# Reading a Nanobody Interface on Dihydroneopterin Aldolase, One Substitution at a Time

Target, 7,8-dihydroneopterin aldolase from Chitinophagaceae (possibly one domain of it): MLSIHLNNLLFHSFHGLYEEETVLGNDFKVDVTVWHQPARIPVKSLHETINYVTVYELIKKRMETPTLLLETLATTIAQEILATFQQAEKVKISIDKLQPPIPDFHGSVGVEFELKRN

Starting binder, a nanobody (VHH) of 121 residues: QVQLQESGGGVVGPGGSLRLACAFSGRISDSWDMAWFRQTPGEERDFVAAINDKFRVRSYGDFVEGRFTITRDNAKNTVNLQMNFLKPEDTADYYCAANPKPGDLFNFDYWGQGTQVTVSS

Computed backbone of the complex, before any changes:
């Protein structure tokens, strides 16, 4: 299978449980990998491959909708990628909140989700 | 106007490493797809790896199995392929390619002349 990696996608978005997060926002890092088996190599058209510009725009649009839980965000994006690209066999997504509003905390908090086509 | 020049090919034993470099000239922005392909005589070109800095994309062919890493150095105007744990099956001519329209990782407008990699026992 061929893998397509979109790494270190950075967003300022308004996800989270706390009111401060919905007003001020946070910085998020998104990493996505999509696996598919191309019917042939070289691929001759866009419908025989996964257009990563469309994957990026799908992620960007979903990151613009405030969401309470990172788990909801990650699973929703993974499902939407599989629904959009019938050739996609597996999606792995991680979403990290880079400055979580936790006193004296040094690091990030995130989720990782992997979804395989049934 | 756009020129691609590969270097770094050579002969190495099984399990060895090589680093290929593709020097590019002309106006190639971070929105271009840059890629490596390989070809053995009498066969079609195989996709090896691609990179796009604007969309932070990297893509690898299945046979790479985590052994190769594609990078772009904008200060040097190079696209590099670090190849580790080389196998005799990796013996091929390696080509750098570039495309100004992002999204389609397999259709490339510009090609280099190639550099030979030989993995011999």
């Amino acid at each position: 299978m061929l893998s397509i990696h979109l790494n270190n996608l950075l967003f300022h978005s308004f996800h989270g449980l706390y009111e401060e997060e919905t007003v001020l926002g946070n910085d998020f890092k998104v990493d996505v990998t999509v696996w598919h088996q191309p019917a042939r190599i070289p691929v001759k058209s866009l419908h025989e491959t996964i257009n990563y510009v469309t994957v990026y725009e799908l992620i960007k649009k979903r990151m613009e909708t405030p969401t309470l839980l990172l788990e909801t965000l990650a699973t929703t994006i993974a499902q939407e990628i599989l629904a959009t690209f019938q050739q996609a066999e597996k999606v792995k997504i991680s979403i990290d909140k880079l400055q979580p509003p936790i006193p004296d905390f040094h690091g990030s908090v995130g989720v990782e989700f992997e979804l395989k086509r049934n | 106007q756009v020129q691609l020049q590969e270097s770094g090919g050579g002969v190495v034993g099984p399990g060895g490493s090589l680093r290929l470099a593709c020097a590019f000239s002309g106006r190639i922005s971070d929105s271009w797809d840059m890629a490596w392909f390989r070809q053995t005589p009498g066969e079609e070109r195989d996709f090896v790896a691609a990179i796009n800095d604007k969309f932070r994309v990297r893509s690898y062919g299945d046979f790479v199995e985590g052994r190769f890493t594609i990078t772009r150095d904008n200060a040097k105007n190079t696209v590099n392929l670090q190849m580790n744990f080389l196998k005799p099956e990796d013996t091929a001519d390696y080509y750098c390619a570039a495309n100004p329209k992002p999204g389609d990782l397999f259709n490339f407008d510009y090609w280099g002349q190639g550099t030979q990699v030989t993995v011999s026992s």

Both chains were numbered sequentially, so the nanobody positions do not follow an antibody numbering scheme. The target is an enzyme of folate biosynthesis. No molecule described here was made or assayed: every structure is a model, and every effect on binding is a prediction.

The site combined two surfaces of the target. One was an edge strand running from Leu2 to Leu10, with Met1 and Asn8 in adjoining loops. The other was a helical patch containing Leu46, Tyr52, Val53 and Tyr56, bordered by loop residues such as Val43 and Thr49.

In the starting model, the nanobody's second binding loop (CDR2) lay along the strand, and the backbones of its Arg56, Arg58 and the neighboring framework residue Tyr60 hydrogen-bonded to the backbones of target Asn7, His5 and Ser3. CDR1 and CDR3 met the helical patch, where target Tyr52 was touched by binder residues from all three loops. Framework residues Phe47 and Asp62 reached Leu2 and Met1. Each variant below was built from the best design so far and compared with it.

## 1. R58Y

This substitution replaced Arg58 in CDR2 with tyrosine. Arg58 paired with target His5 through backbone hydrogen bonding, and its side chain had no listed contact of its own.

The variant ranked far worse and is expected to reduce affinity, so Arg58 stayed. The model gave no trustworthy placement for Tyr58. Since any residue can offer a backbone, the likely problem was the bulky aromatic side chain beside the strand.

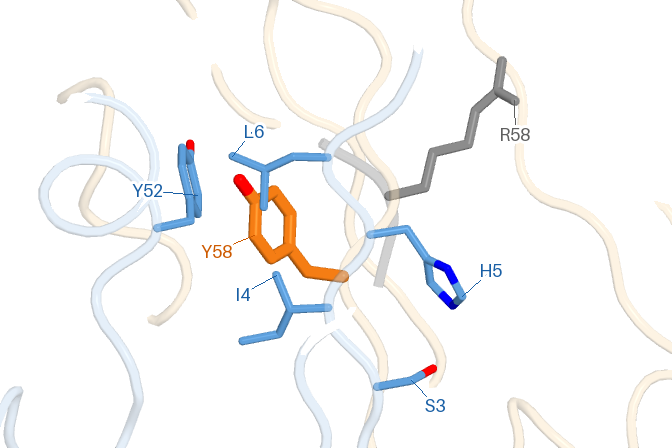
Close-up of R58Y laid onto the earlier design's pose, with the old side chain gray, the new one orange, and target residues Ser3, Ile4, His5, Leu6 and Tyr52 blue. Throughout, dashed lines are the polar contacts of just the one model drawn; the discussion ignores those that don't recur across predictions.

## 2. D33H and R56D

Two substitutions came together. Asp33 in CDR1 hydrogen-bonded to target Tyr52 and lay against it. Arg56 in CDR2 shared a backbone hydrogen bond with Asn7, touched Asn7 and Asn8, and used its side chain to hydrogen-bond to the backbone of Asn8. They became histidine and aspartate.

The pair ranked far worse, with a predicted loss of affinity, and neither change was kept. Neither new residue could be placed reliably. Reversing the charge at position 56 probably cost the side chain's bond to Asn8, but the blame cannot be divided between the two.

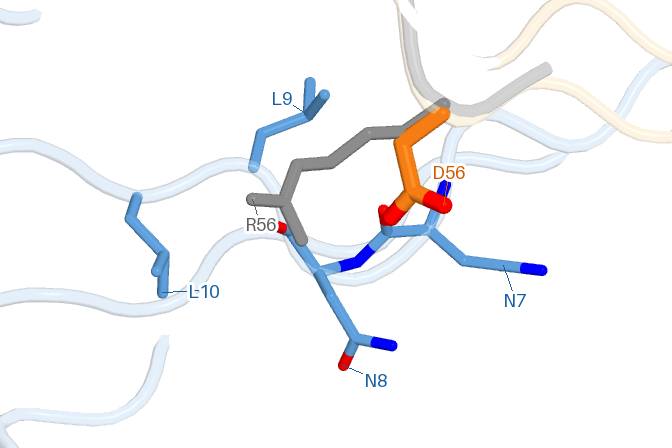
Close-up of R56D laid onto the earlier design's pose, near target residues Asn7, Asn8, Leu9 and Leu10.

## 3. V57A and F106G

Val57 in CDR2 sat against target Leu6 and Tyr52, while Phe106 in CDR3 covered Leu2, Val43 and Thr49. This variant trimmed both, to alanine and glycine.

It ranked worse, though not by the widest margin, and is expected to reduce affinity; both original residues remained. The new contacts could not be modelled with confidence. Both substitutions removed nonpolar bulk from places where it met the target, which probably weakened the packing, but their separate shares are unknown.

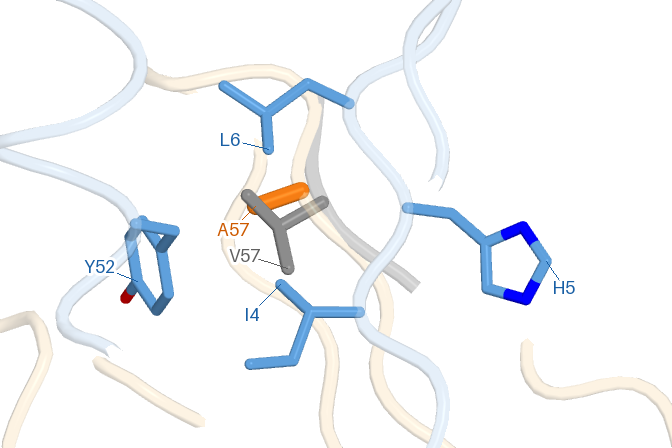
Close-up of V57A near target residues Ile4, His5, Leu6 and Tyr52.

## 4. R56E and D104E

Arg56, with its backbone and side-chain hydrogen bonds to Asn7 and Asn8, was changed to glutamate. In the same variant Asp104 in CDR3, which rested against target Leu46, also became glutamate.

This combination ranked far worse and is expected to reduce affinity. The best design so far was unchanged. No dependable arrangement emerged for either glutamate. The change at 104 preserved charge and added only a little length, whereas the one at 56 swapped positive for negative; the latter looks like the larger disturbance, though the pair does not prove it.

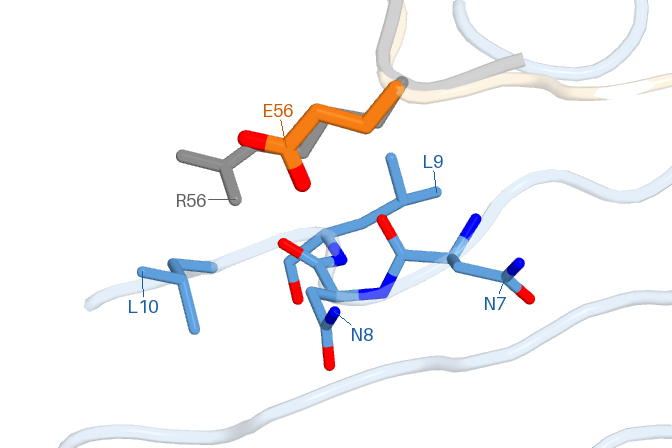
Close-up of R56E laid onto the earlier design's pose, near target residues Asn7, Asn8, Leu9 and Leu10.

## 5. F55I

Phe55 in CDR2 faced the helical patch, in contact with target Tyr52, Val53 and Tyr56. Here it became isoleucine, still nonpolar but without an aromatic ring.

The variant ranked far worse, its affinity is expected to fall, and Phe55 was retained. The position of Ile55 was left uncertain. Greasiness alone was apparently not enough; the likely loss was the broad aromatic face beside two target tyrosines.

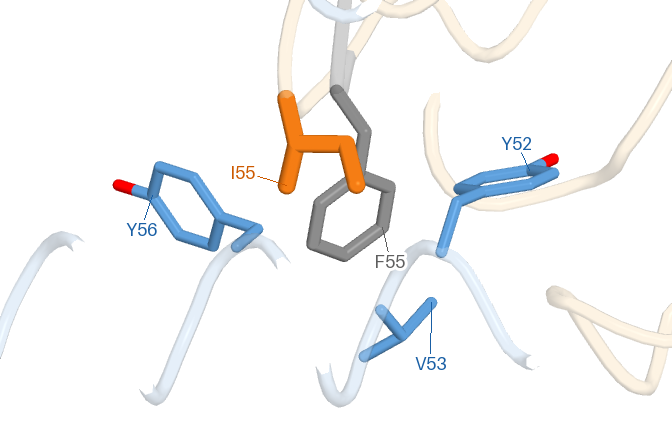
Close-up of F55I near target residues Tyr52, Val53 and Tyr56.

## 6. V57F

Val57, in contact with target Leu6 and Tyr52, was next replaced by phenylalanine, a much larger nonpolar residue.

This substitution is expected to reduce affinity: the variant ranked far worse and was set aside. The model could not fix Phe57 against the target with any assurance. The likely reason is size, with too little room between strand and helix for a ring at this position.

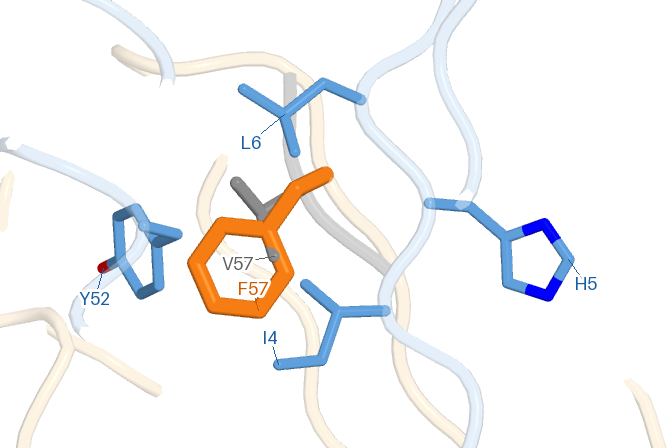
Close-up of V57F laid onto the earlier design's pose, near target residues Ile4, His5, Leu6 and Tyr52.

## 7. N107P

Asn107, near the end of CDR3, only grazed target Lys44. The substitution put proline there.

The variant ranked worse and is expected to reduce affinity, so Asn107 stayed. The contacts of Pro107 were not resolved. So slight an original contact does not explain the result. Proline is rigid, and it may have disturbed the shape of CDR3 rather than any direct bond.

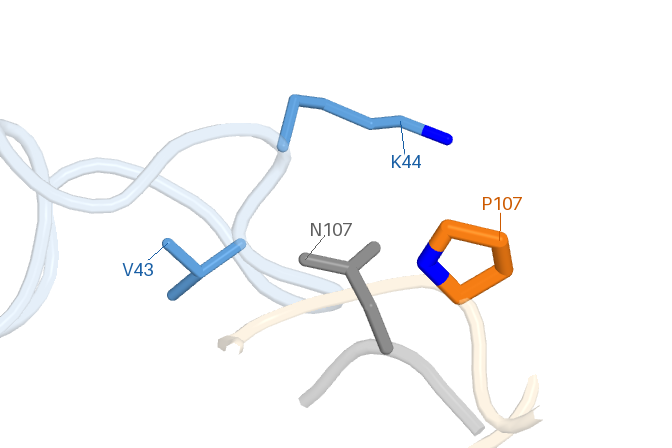
Close-up of N107P laid onto the earlier design's pose, near target residues Val43 and Lys44.

## 8. P102E

Pro102 in CDR3 lay against target Tyr52 and Val53. Glutamate took its place in this variant, exchanging a compact nonpolar residue for a charged one.

It ranked far worse, with a marked drop in affinity predicted, and Pro102 was restored. Glu102 had no convincing modelled position. A negative charge was probably a poor partner for the largely nonpolar surface there.

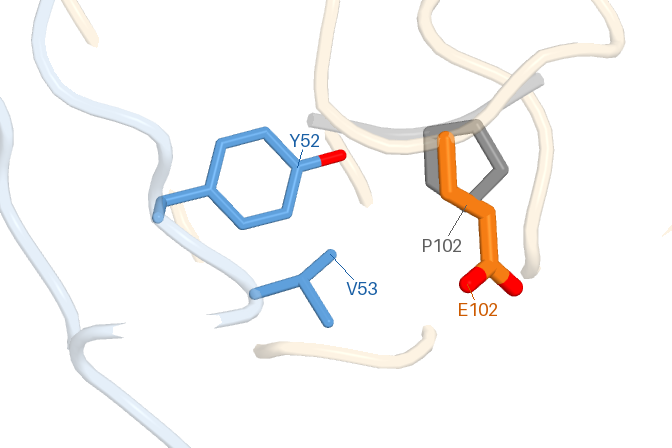
Close-up of P102E laid onto the earlier design's pose, near target residues Tyr52 and Val53.

## 9. S59A

Ser59 in CDR2 made only marginal contact with target Ser3 and Ile4. Alanine is nearly the same size but lacks the hydroxyl group.

The variant ranked better and is expected to enhance affinity; it became the best design so far, and Ala59 was carried forward. Ala59 now sat firmly against Ile4, while the hydrogen bonding between binder Gly103 and target Tyr52 shifted to a backbone-to-backbone form. A small nonpolar side chain probably suited Ile4 better than a polar one.

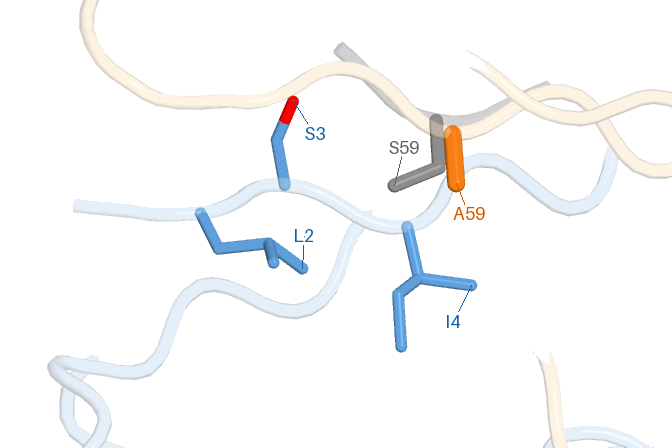
Close-up of S59A near target residues Leu2, Ser3 and Ile4.

## 10. N52W

Asn52 in CDR2 hydrogen-bonded to target Tyr52 and touched its side. It was replaced by tryptophan, which is far larger.

The variant ranked far worse and is expected to reduce affinity, so the design with Ala59 remained the best. Trp52 did not settle into a credible contact. Its bulk probably did not fit in the space occupied by asparagine.

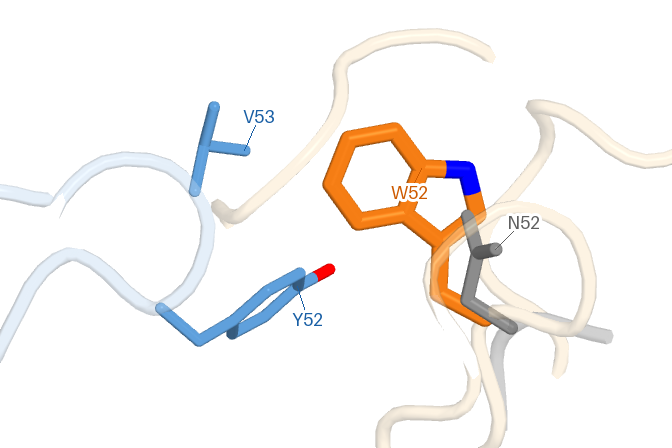
Close-up of N52W near target residues Tyr52 and Val53.

## 11. A59D

This variant returned to position 59, where the newly adopted Ala59 rested on target Ile4, and introduced aspartate.

It ranked far worse, with lower affinity predicted, and Ala59 was kept. Asp59 could not be positioned with confidence. The substitution placed a negative charge against a nonpolar isoleucine, a likely mismatch.

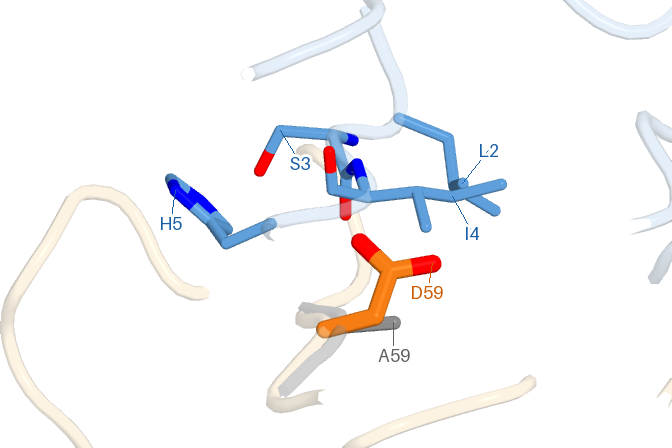
Close-up of A59D laid onto the earlier design's pose, near target residues Leu2, Ser3, Ile4 and His5.

## 12. D33S and L105I

Both positions touched target Tyr52: Asp33 in CDR1 through a hydrogen bond and packing, and Leu105 in CDR3 through packing alone. They became serine and isoleucine.

The double variant ranked far worse and is expected to reduce affinity; neither change was carried forward. The model left both new residues without a firm position. Serine is shorter than aspartate and may have reached Tyr52 less well, but the L105I change prevents a clean assignment.

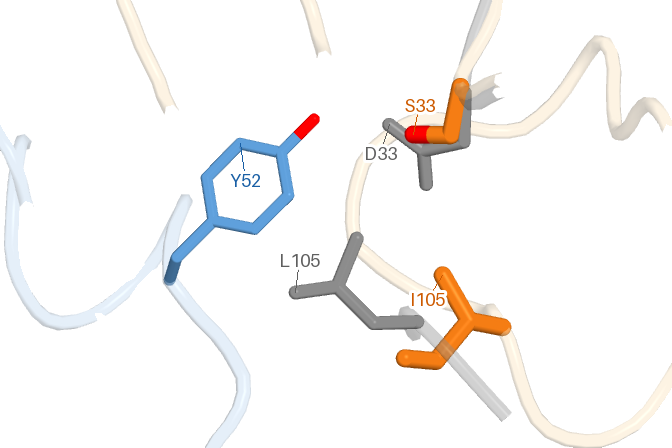
Close-up of D33S and L105I laid onto the earlier design's pose, near target residue Tyr52.

## 13. F55K

Phe55, still in contact with target Tyr52, Val53 and Tyr56, was changed to lysine, which is long, flexible and positively charged.

The variant ranked far worse, is expected to reduce affinity, and was not adopted. No reliable contact could be assigned to Lys55. As with isoleucine, the aromatic ring was gone, and here a charge was probably an added burden.

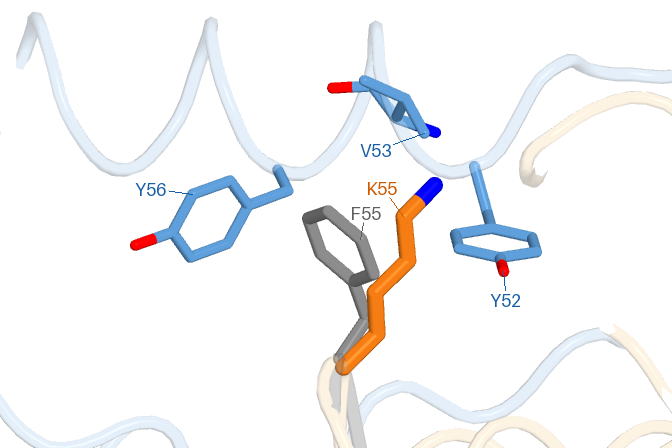
Close-up of F55K laid onto the earlier design's pose, near target residues Tyr52, Val53 and Tyr56.

## 14. D33Q

Position 33 was now changed alone. Asp33, hydrogen-bonded to target Tyr52 and lying against it, became glutamine, which is longer and uncharged but still polar.

The variant ranked far better and is expected to enhance affinity substantially. It became the best design so far, carrying Gln33 together with Ala59. Gln33 kept both the hydrogen bond and the packing to Tyr52. The backbone of Gly103 gained another hydrogen bond to Tyr52, while Asn52 lost its own. Glutamine probably helped by preserving the polar contact without a buried negative charge.

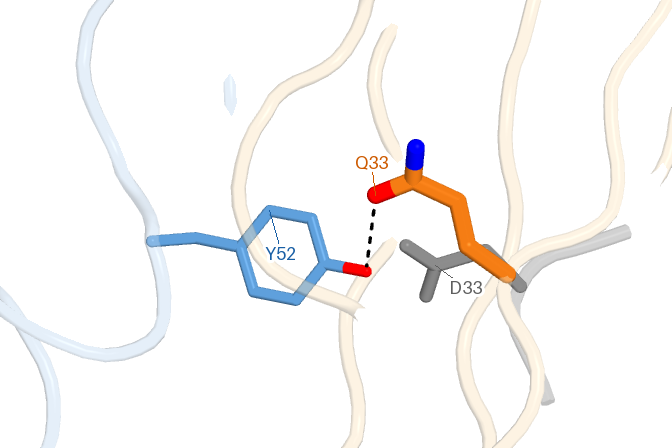
Close-up of D33Q near target residue Tyr52.

## 15. F55L and F106Y

Phe55 still covered target Tyr52, Val53 and Tyr56, while Phe106 now touched only Thr49. This variant changed them to leucine and tyrosine respectively.

The pair ranked far worse and is expected to reduce affinity, so both phenylalanines stayed. Neither replacement had a dependable modelled contact. Leucine again removed the ring at 55, and tyrosine added a polar hydroxyl at 106; either could have contributed.

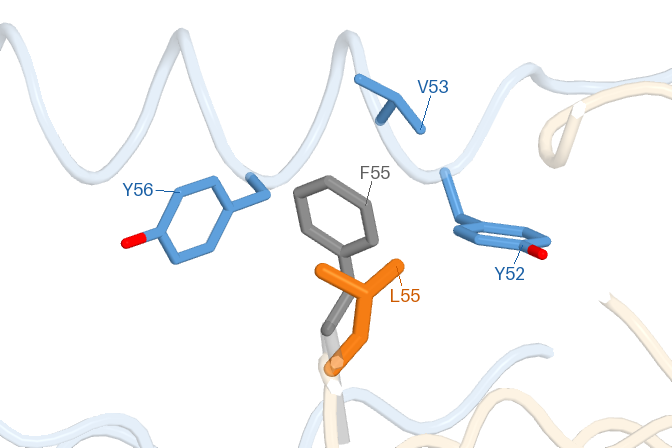
Close-up of F55L laid onto the earlier design's pose, near target residues Tyr52, Val53 and Tyr56.

## 16. F106H

Phe106, in contact with target Thr49, was replaced on its own by histidine, a smaller and more polar aromatic residue.

This variant ranked far worse, with reduced affinity expected, and was dropped. His106 was not placed convincingly. An aromatic ring was evidently not sufficient; added polarity was probably unfavorable here.

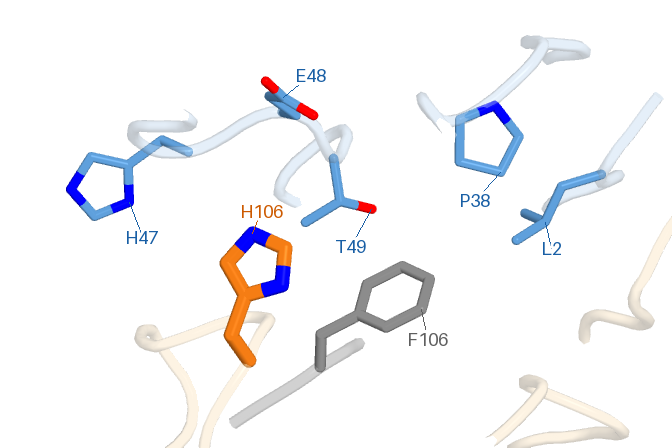
Close-up of F106H laid onto the earlier design's pose, near target residues Leu2, Pro38, His47, Glu48 and Thr49.

## 17. F106L

The same phenylalanine, again touching target Thr49, became leucine: nonpolar, but without a ring.

The variant ranked far worse and is expected to reduce affinity, leaving Phe106 in place. This time the modelled contact with Thr49 survived, so the contacts do not explain the size of the drop. Loss of the aromatic ring is a possible cause.

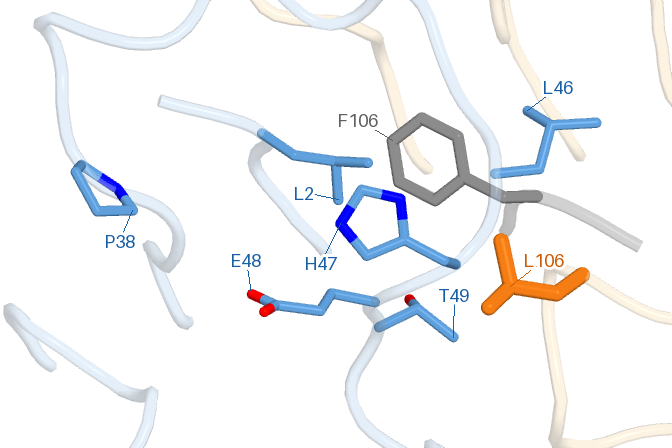
Close-up of F106L near target residues Leu2, Pro38, Leu46, His47, Glu48 and Thr49.

## 18. R58S and F108Y

Arg58 in CDR2 still paired with the backbone of target His5, and Phe108 in CDR3 had no steady contact with the target. They became serine and tyrosine.

The variant ranked better and is expected to enhance affinity; both substitutions were adopted. Ser58 kept the backbone pairing with His5 and gained a hydrogen bond to Asn7, to which the backbone of Arg56 also added one. In exchange, Arg56 lost its packing on Asn8 and Val57 its packing on Leu6. A small polar residue probably suited this stretch of strand, but Tyr108, still without a steady contact, may have helped in ways the contacts do not show.

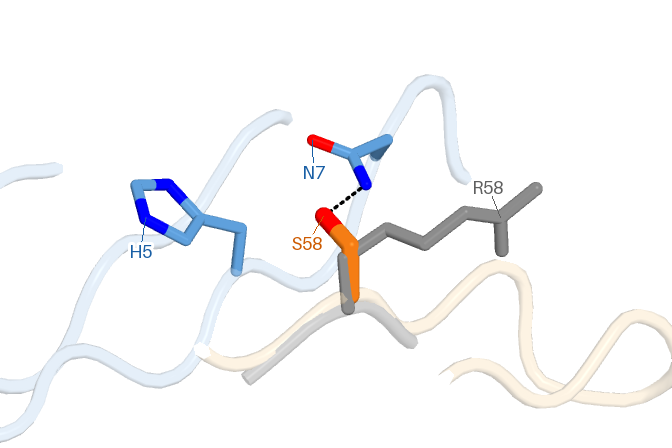
Close-up of R58S near target residues His5 and Asn7.

## The best design

The last variant was the best overall. It carried D33Q, R58S, S59A and F108Y, ranked far better than the starting design, and had a confidently modelled interface.

Final binder: QVQLQESGGGVVGPGGSLRLACAFSGRISDSWQMAWFRQTPGEERDFVAAINDKFRVSAYGDFVEGRFTITRDNAKNTVNLQMNFLKPEDTADYYCAANPKPGDLFNYDYWGQGTQVTVSS

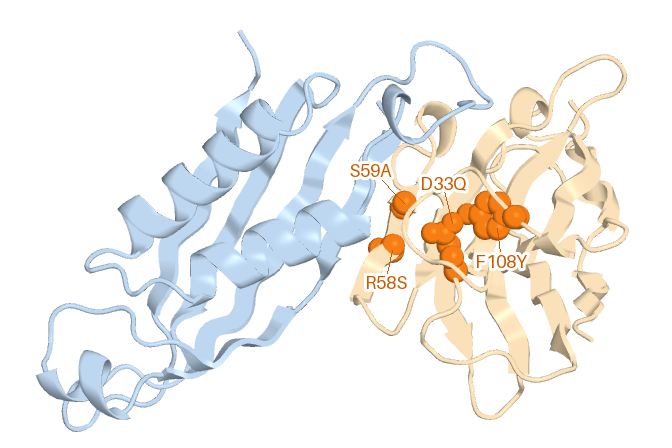
The whole final complex, with the target pale blue, the binder pale orange, and the side chains that differ from the start shown as orange spheres.

## What this target wants from a binder

The predictions favored a binder that paired with the target's edge strand through CDR2 and covered Tyr52 and its neighbors with all three loops.

Along the strand, small side chains did well. Alanine at 59 suited Ile4, while aspartate there did not. Serine at 58 appeared in a better design, though alongside F108Y, and tyrosine at 58 fared badly. Valine at 57 was preferred to phenylalanine; alanine was tested only in a pair. Arginine at 56 kept its place, and both acidic replacements ranked far worse, but each came with a second substitution.

Against the helical patch, phenylalanine at 55 was the clear preference: isoleucine and lysine failed to match it alone, as did leucine in a pair. Proline at 102 was favored over glutamate, and asparagine at 52 over tryptophan. At 33, the predictions favored glutamine, a neutral polar residue long enough to hydrogen-bond to Tyr52; histidine and serine were tried only in combinations. Phenylalanine at 106 outranked histidine and leucine singly, and glycine and tyrosine in pairs, so a large, nonpolar aromatic residue seems best there.

What to avoid follows from these comparisons: charge against Ile4 or the Tyr52 and Val53 surface, large rings at 52, 57 and 58, and proline at 107. The evidence at 104 and 105 is weaker, because each was changed only once and in company. These remain computed preferences, and only experiment could show whether the final design binds.